# Reshaping an antibody against an HMA domain

A lone phenylalanine, set on a helix among glutamates, marked the site on our target, an HMA domain-containing protein from Mycoplasmatota. The binder was an antibody Fv. Every structure and outcome here was predicted by a model, and none was tested experimentally.

Target sequence: MTTTRRFSVPIKCASCNVTFEKLFSKYEDLQWFANVSEKILKIVADEEKYSDEFIEELLKSVGYVAERID

Starting antibody: VH: QVQLQQSGPGLVKPSQTLSLTCGISGDSIDSDISPWNWLRQSPSRGLEWLGRTVSVPSGINDYAVSMKSRITINPDTSRNQFSLQLNSVTPEDTAVYYCARGSVIEDGKPHIVTAVWGRGTLVTVSS VL: QSVLTQPPSASGTPGQRVTISCSGSSSILGSRSVNWYQQVPGKPPKLLIYYSSNRPSGVSDRFSGSKSGTSASLAISGLQSEDEADYYCEAFDRSLDEWVFGGGTKLTVL

Folding the sequences together gives this model.
């Protein structure tokens, strides 16, 4: 079931969208939206397929320590 | 299939720098987002994760807290390899050192795992 | 000491079912999955179980994993002599911000 999840991510600059595109573009059933000023990454995907742990570990692999906030 | 070949000296004197290299065959270090890890194993401490580098996007490194002051991991895309440098070694750094590739398993639920390991290199720190 | 605790040894006879435990704090095993590795003497670790209960391709279905609360378990059914190895659990420790391993369990097949 597709859900919307919000993660607190220490986004440092607007150019971080290139990084997120590289992380998530191969997952066609996952959409993402970054709010740089509020440091929030929104994920719209099937929560059973794309677990919080997977998203957090993928972000960690590029240096972002993320926490789910909703 | 990805294979990892490790190289480097097996004996290092105390206070010197331990240097190891991991060569990659069967894939490119920058072909996808993959963590490239260094780990070690000793009888007294067992398996320890030391750190990793992700060359895409380049320059992203994570190090174990206990190692941060002494460790450097560098990708070398032109040689398709990544290196470990550990400064100021002591006999407690004697261990078998492994390089390992992290990747996403896509069987059903995606998850990041460390599935491909090098053979290991014993490094002894002794006078 | 290891943040993840395993018994140092386990044993069984061929055909038996053996379980190996891995326990940790709620900040590790309470919210995070566990990976398991098999290490045959003289070889590097090999991934056996990931995400607490999943088998990668090529791993026998005699191996199974589970996690409940702050404890994880690796089960080996139909024990065979080639299962004699060291077994390690692994998880991400959010308080240390790093991957940690259990101390390992040496399995002996009698």
């Amino acid at each position: 079931m597709t859900t919307t999840r919000r993660f607190s991510v220490p986004i440092k600059c607007a150019s971080c969208n290139v990084t997120f595109e590289k992380l998530f573009s191969k997952y066609e059933d996952l959409q993402w939206f970054a709010n740089v000023s509020e440091k929030i990454l929104k994920i719209v995907a099937d929560e059973e397929k794309y677990s919080d742990e997977f998203i957090e570990e993928l972000l960690k692999s590029v240096g972002y320590v993320a926490e789910r906030i909703d | 299939q990805v294979q990892l070949q490790q190289s480097g000296p097996g004996l290092v004197k105390p206070s010197q720098t331990l240097s190891l290299t991991c060569g990659i065959s069967g894939d490119s270090i920058d072909s996808d987002i993959s963590p490239w890890n260094w780990l070690r194993q000793s009888p007294s401490r067992g398996l320890e994760w030391l750190g990793r580098t992700v060359s895409v996007p380049s320059g992203i490194n994570d190090y174990a807290v206990s190692m941060k002051s002494r460790i450097t991991i560098n990708p070398d895309t032109s040689r398709n390899q990544f290196s470990l440098q550990l400064n100021s070694v002591t006999p407690e750094d004697t261990a078998v050192y492994y390089c390992a590739r992290g990747s996403v398993i896509e069987d059903g639920k995606p998850h990041i795992v460390t599935a491909v390991w090098g053979r290991g290199t014993l490094v002894t720190v002794s006078s | 000491q290891s943040v993840l605790t395993q018994p140092p040894s386990a044993s069984g006879t061929p055909g038996q079912r053996v379980t190996i435990s891995c326990s940790g704090s709620s900040s590790i095993l309470g919210s995070r999955s566990v990976n398991w590795y098999q290490q045959v003497p003289g070889k590097p670790p090999k991934l056996l179980i990931y995400y607490s209960s999943n088998r990668p391709s090529g791993v026998s279905d005699r191996f199974s994993g589970s996690k409940s609360g702050t404890s994880a378990s690796l089960a080996i059914s139909g024990l065979q002599s080639e299962d004699e190895a060291d077994y390690y659990c692994e998880a991400f420790d959010r308080s240390l911000d790093e991957w940690v391993f259990g101390g390992g369990t040496k399995l002996t097949v009698l």

Antibody residues carry HC or LC, for heavy or light chain, and all others belong to the target. Numbering is sequential along each chain. The parent sequence means the best design so far.

## Tyrosine in place of LC Arg94

This CDR-L3 arginine grazed Glu56, Ala66 and Glu67. Once tyrosine replaced it, the predicted interaction was severely undermined. The mutant could not be placed reliably on the target, perhaps because that acidic neighbourhood favored a positive charge.

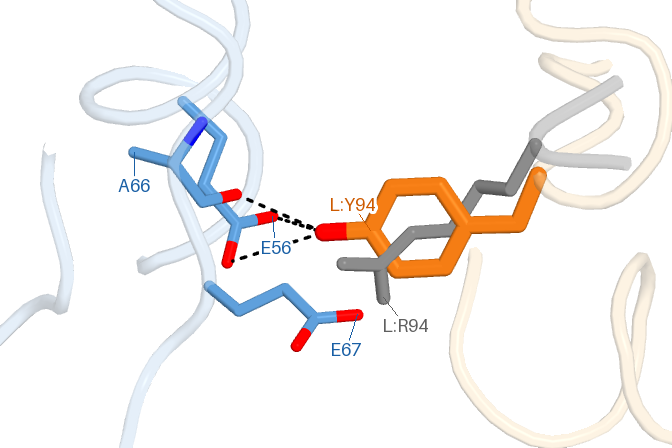
Tyrosine (orange) in place of LC Arg94 (gray), with target Glu56, Ala66 and Glu67 (blue). Here and below, any dashes link polar atoms that lie close in one sampled model; a bond that most other predictions lack is treated as absent in the text.

## Histidine in place of LC Trp99

Further along the loop, tryptophan rested against Glu57. Consider histidine here, which tended to leave predicted binding alone. It made no lasting contact, while HC Lys109 reached Glu48, so the tryptophan seemed replaceable. The parent sequence stayed.

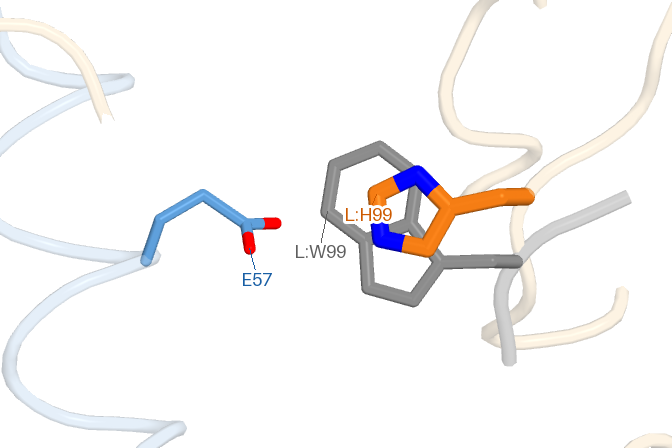
Histidine in place of LC Trp99, with target Glu57.

## Phenylalanine in place of HC Pro35, tyrosine in place of HC His111

The CDR-H1 proline had no regular partner, and the CDR-H3 histidine leaned on Glu53. For predicted binding, the pair was beneficial, and both mutations were kept.

HC Phe35 met Ser61 and HC Tyr111 added a hydrogen bond to Glu53. Either could have outweighed the losses elsewhere, which included the salt bridge from HC Asp62 to Lys60.

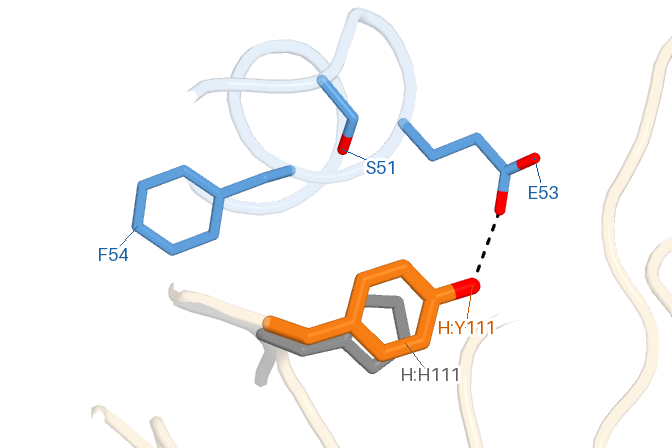
Tyrosine in place of HC His111, with target Ser51, Glu53 and Phe54.

## Tryptophan in place of HC Tyr111

That new tyrosine both touched Glu53 and hydrogen-bonded to it. With tryptophan, the antibody was expected to bind less tightly. The larger ring spread over Glu53, Phe54 and Glu57, but the hydrogen bond vanished, as did a salt bridge from HC Arg52 to Glu57. Extra surface apparently could not repay those polar contacts.

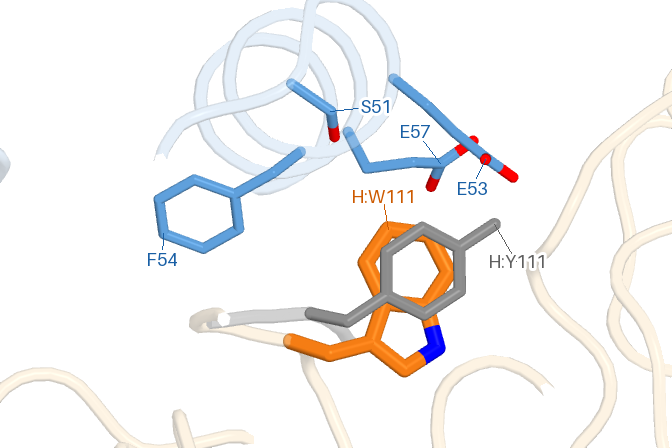
Tryptophan in place of HC Tyr111, with target Ser51, Glu53, Phe54 and Glu57.

## Glutamine in place of HC Glu106, lysines in place of HC Pro110 and LC Arg32

The glutamate engaged Lys26 and Tyr27, the proline lay against Lys49, Tyr50 and Phe54, and the CDR-L1 arginine paired with Glu53 and Glu56. Once these mutations were made, the modelled interaction was greatly weakened.

HC Gln106 only brushed Lys49, LC Lys32 kept only Glu56, and HC Tyr111 released Glu53. These losses probably outweighed the backbone hydrogen bond that HC Lys110 gained with Lys49.

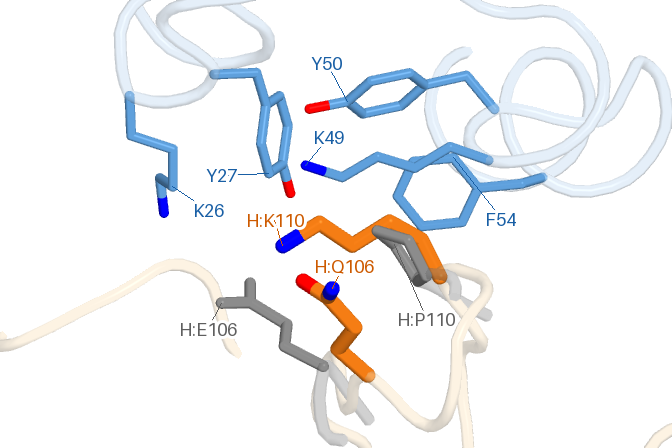
Lysine in place of HC Pro110 and glutamine in place of HC Glu106, with target Lys26, Tyr27, Lys49, Tyr50 and Phe54.

## Leucine in place of HC Pro57

In the parent sequence, this CDR-H2 proline made no persistent contact. Leucine tended to improve computed binding and was carried forward. It found no partner either, but HC Val54 reached Lys60 and HC Asp62 regained its salt bridge, suggesting an indirect effect through loop shape.

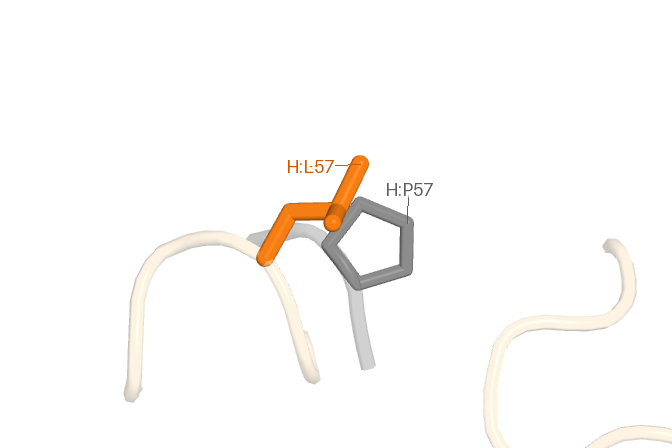
Leucine in place of HC Pro57, with no target residue near enough to draw.

## Alanine in place of HC Val54

This CDR-H2 valine touched Lys60 and Ser61. For predicted binding, alanine was neutral, and the parent sequence stayed. The smaller residue still met Ser61, so valine's extra bulk seemed dispensable.

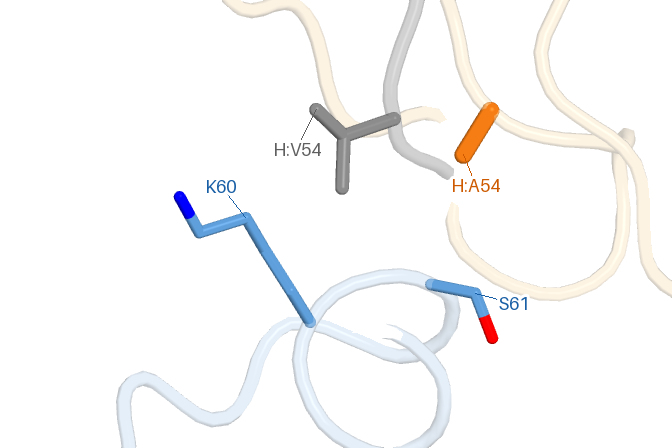
Alanine in place of HC Val54, with target Lys60 and Ser61.

## Tyrosine in place of HC Val56, glutamine in place of LC Arg32

The valine had no stable contact, while the arginine bridged Glu53 and Glu56. With both mutations, the antibody was expected to bind less tightly. HC Tyr56 skimmed Lys22 and Ser61, LC Gln32 lost the salt bridges, and HC Asp62 left Lys60. Weaker charge pairing may explain this, though neither mutation was isolated.

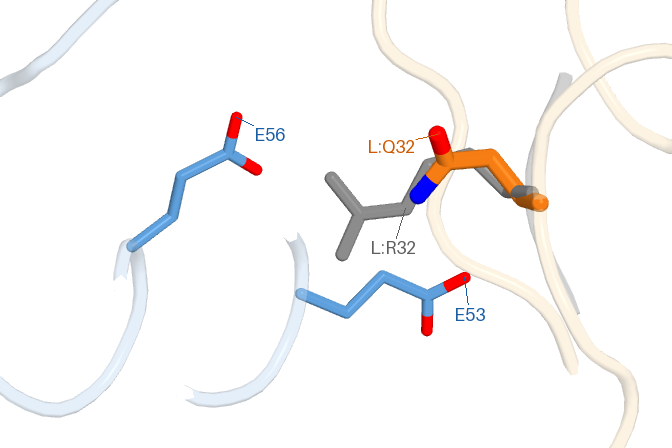
Glutamine in place of LC Arg32, with target Glu53 and Glu56.

## Asparagine in place of LC Trp99

By now this tryptophan only brushed Glu57. Once asparagine replaced it, the predicted interaction was undermined. Asparagine made no lasting contact, but neither had the tolerated histidine, so contacts did not explain the difference. Perhaps an aromatic ring supported the surrounding loops.

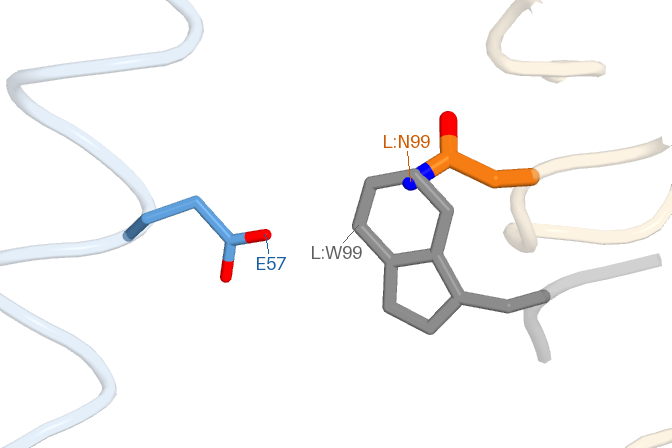
Asparagine in place of LC Trp99, with target Glu57.

## Valine in place of HC Asp32, leucine in place of HC Arg52, isoleucine in place of HC Val54

HC Asp32 grazed Lys22, HC Arg52 paired with Glu57, and HC Val54 touched Lys60 and Ser61. Consider this combination, which worsened predicted binding sharply. No dependable arrangement of the complex emerged. Losing the arginine's salt bridge was a plausible cause, but the other mutations could have contributed.

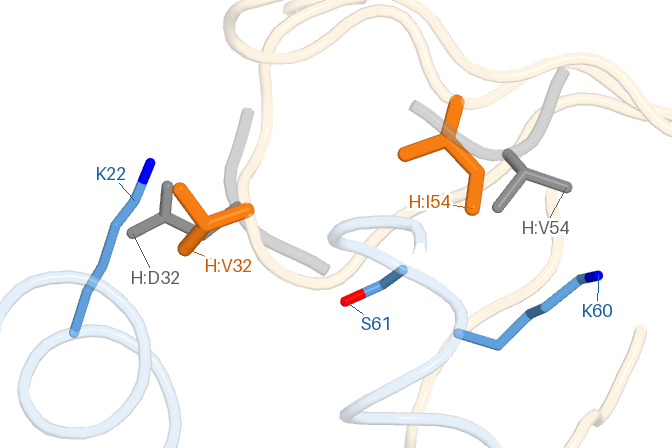
Isoleucine in place of HC Val54 and valine in place of HC Asp32, drawn on the parent's pose with target Lys22, Lys60 and Ser61.

## Tyrosine in place of HC Asp32, glutamine in place of HC Val54, histidine in place of LC Tyr51

The aspartate again lay near Lys22 and the valine against Lys60 and Ser61, while the CDR-L2 tyrosine covered Ser51 and Glu53. For modelled binding, this set was detrimental.

HC Tyr32 reached Lys22, Leu23 and Val62, and HC Gln54 kept valine's partners, but LC His51 made only glancing contact. That loosening may have cancelled any gain.

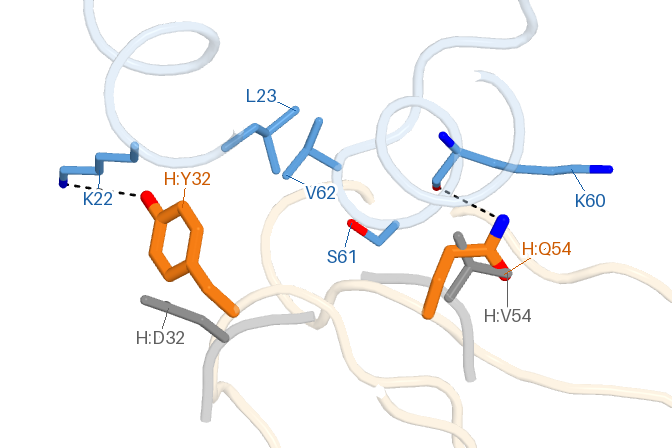
Tyrosine in place of HC Asp32 and glutamine in place of HC Val54, with target Lys22, Leu23, Lys60, Ser61 and Val62.

## Valine in place of HC Ile33, leucine in place of HC Phe35

In CDR-H1, the isoleucine nestled against Leu23 and Leu58, and the phenylalanine against Ser61. With both trimmed, the mutant was expected to bind far less tightly. HC Val33 lost Leu23, while HC Leu35 kept Ser61. So small a change hardly explained the drop; possibly the ring had filled space that leucine could not.

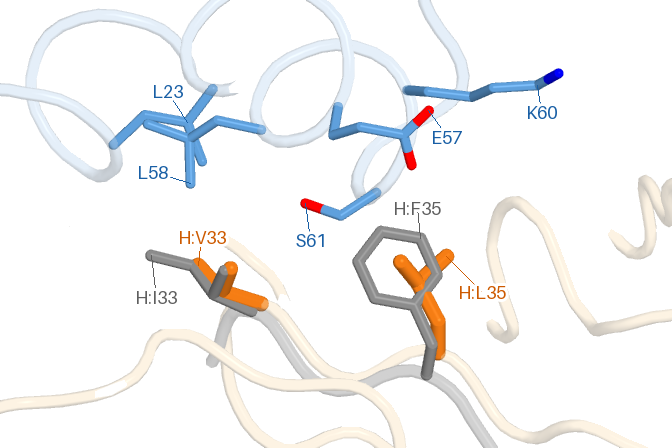
Valine in place of HC Ile33 and leucine in place of HC Phe35, with target Leu23, Glu57, Leu58, Lys60 and Ser61.

## Asparagine in place of HC Pro110, phenylalanine in place of HC Tyr111, arginine in place of LC Ser33

The proline sat against Lys49, Tyr50 and Phe54, while the tyrosine and serine hydrogen-bonded to Glu53. Once all were replaced, the computed interaction was badly undermined. The mutant had no convincing placement, perhaps because Glu53 lost its hydroxyl partners and CDR-H3 lost proline's rigidity.

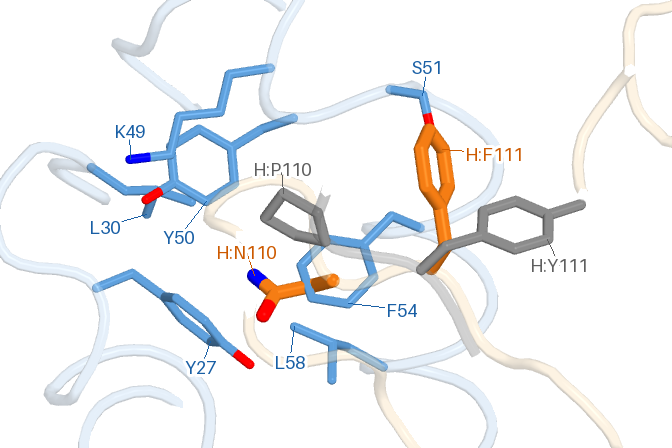
Asparagine in place of HC Pro110 and phenylalanine in place of HC Tyr111, drawn on the parent's pose with target Lys49, Tyr50, Ser51 and Phe54.

## Proline in place of HC Ile33, alanine in place of HC Val54, lysine in place of LC Arg94

The isoleucine touched Leu23 and Leu58, the valine touched Lys60 and Ser61, and the arginine now lacked a regular partner. Together these mutations tended to improve predicted binding, and all were kept.

HC Pro33 retained Leu58, HC Ala54 retained Ser61, LC Lys94 brushed Glu67, and HC Ser58 gained Val62. Alanine alone had been neutral, so the benefit probably involved the proline, the lysine or the combination.

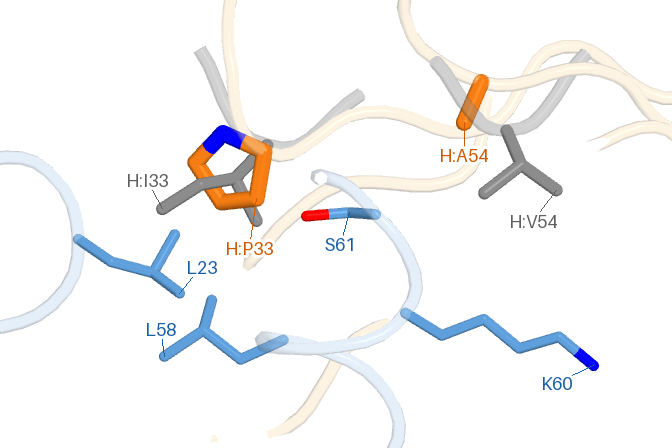
Proline in place of HC Ile33 and alanine in place of HC Val54, with target Leu23, Leu58, Lys60 and Ser61.

## Threonine in place of HC Ile60, glutamine in place of LC Arg32

The CDR-H2 isoleucine rested on Lys60 and Gly63, and the arginine still bridged Glu53 and Glu56. For predicted binding, the pair was neutral, and the parent sequence stayed. HC Thr60 merely grazed Gly63, and LC Gln32 grazed Glu53, so the arginine's salt bridges appeared dispensable in this setting.

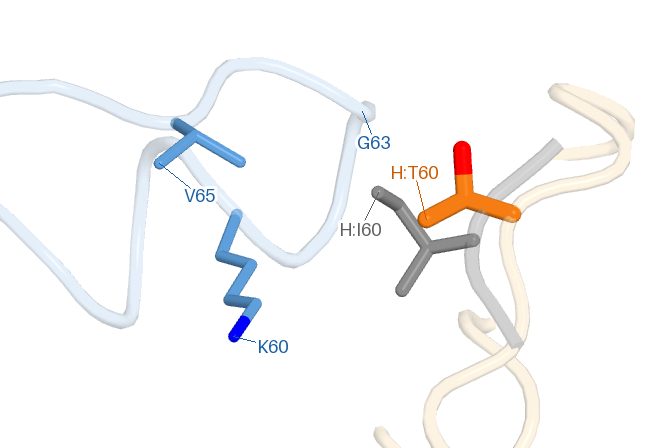
Threonine in place of HC Ile60, with target Lys60, Gly63 and Val65.

## The resulting antibody and the target's preferences

The best design combined HC Pro33, HC Phe35, HC Ala54, HC Leu57, HC Tyr111 and LC Lys94, and was predicted to bind far better than the starting antibody.

Final sequence: VH: QVQLQQSGPGLVKPSQTLSLTCGISGDSIDSDPSFWNWLRQSPSRGLEWLGRTASVLSGINDYAVSMKSRITINPDTSRNQFSLQLNSVTPEDTAVYYCARGSVIEDGKPYIVTAVWGRGTLVTVSS VL: QSVLTQPPSASGTPGQRVTISCSGSSSILGSRSVNWYQQVPGKPPKLLIYYSSNRPSGVSDRFSGSKSGTSASLAISGLQSEDEADYYCEAFDKSLDEWVFGGGTKLTVL

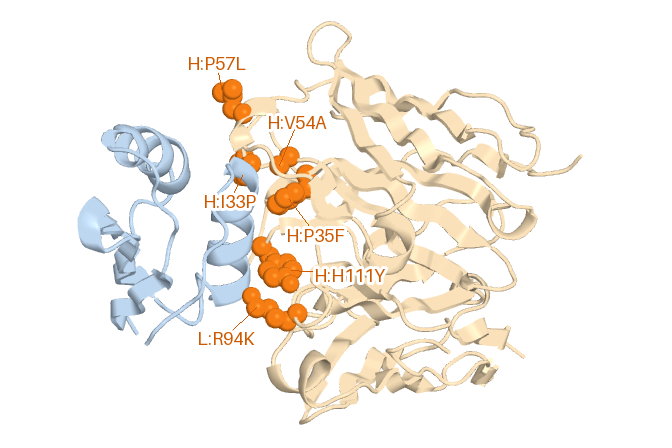
The final complex, with the target pale blue, the antibody pale orange and the changed side chains as orange spheres.

The predictions favored nonpolar cover for Phe54 and Leu58, supplied by HC Pro33, HC Val104, HC Pro110 and HC Ile112, with aromatic HC Phe35 beside Ser61. Around that core, they favored hydrogen-bond donors for Glu53, namely HC Tyr111 and LC Ser33. Complementary charges completed the interface, with HC Arg52 facing Glu57, and HC Asp62 and LC Asp97 facing Lys60. A small residue sufficed at HC position 54, while LC position 94 seemed to prefer a positive charge and LC position 99 a ring.

The predictions argued against tryptophan at HC position 111, tyrosine at LC position 94 and asparagine at LC position 99. Less certainly, since those mutations came in groups, they discouraged shrinking HC Phe35, replacing HC Arg52 or HC Pro110, and stripping the hydroxyls around Glu53.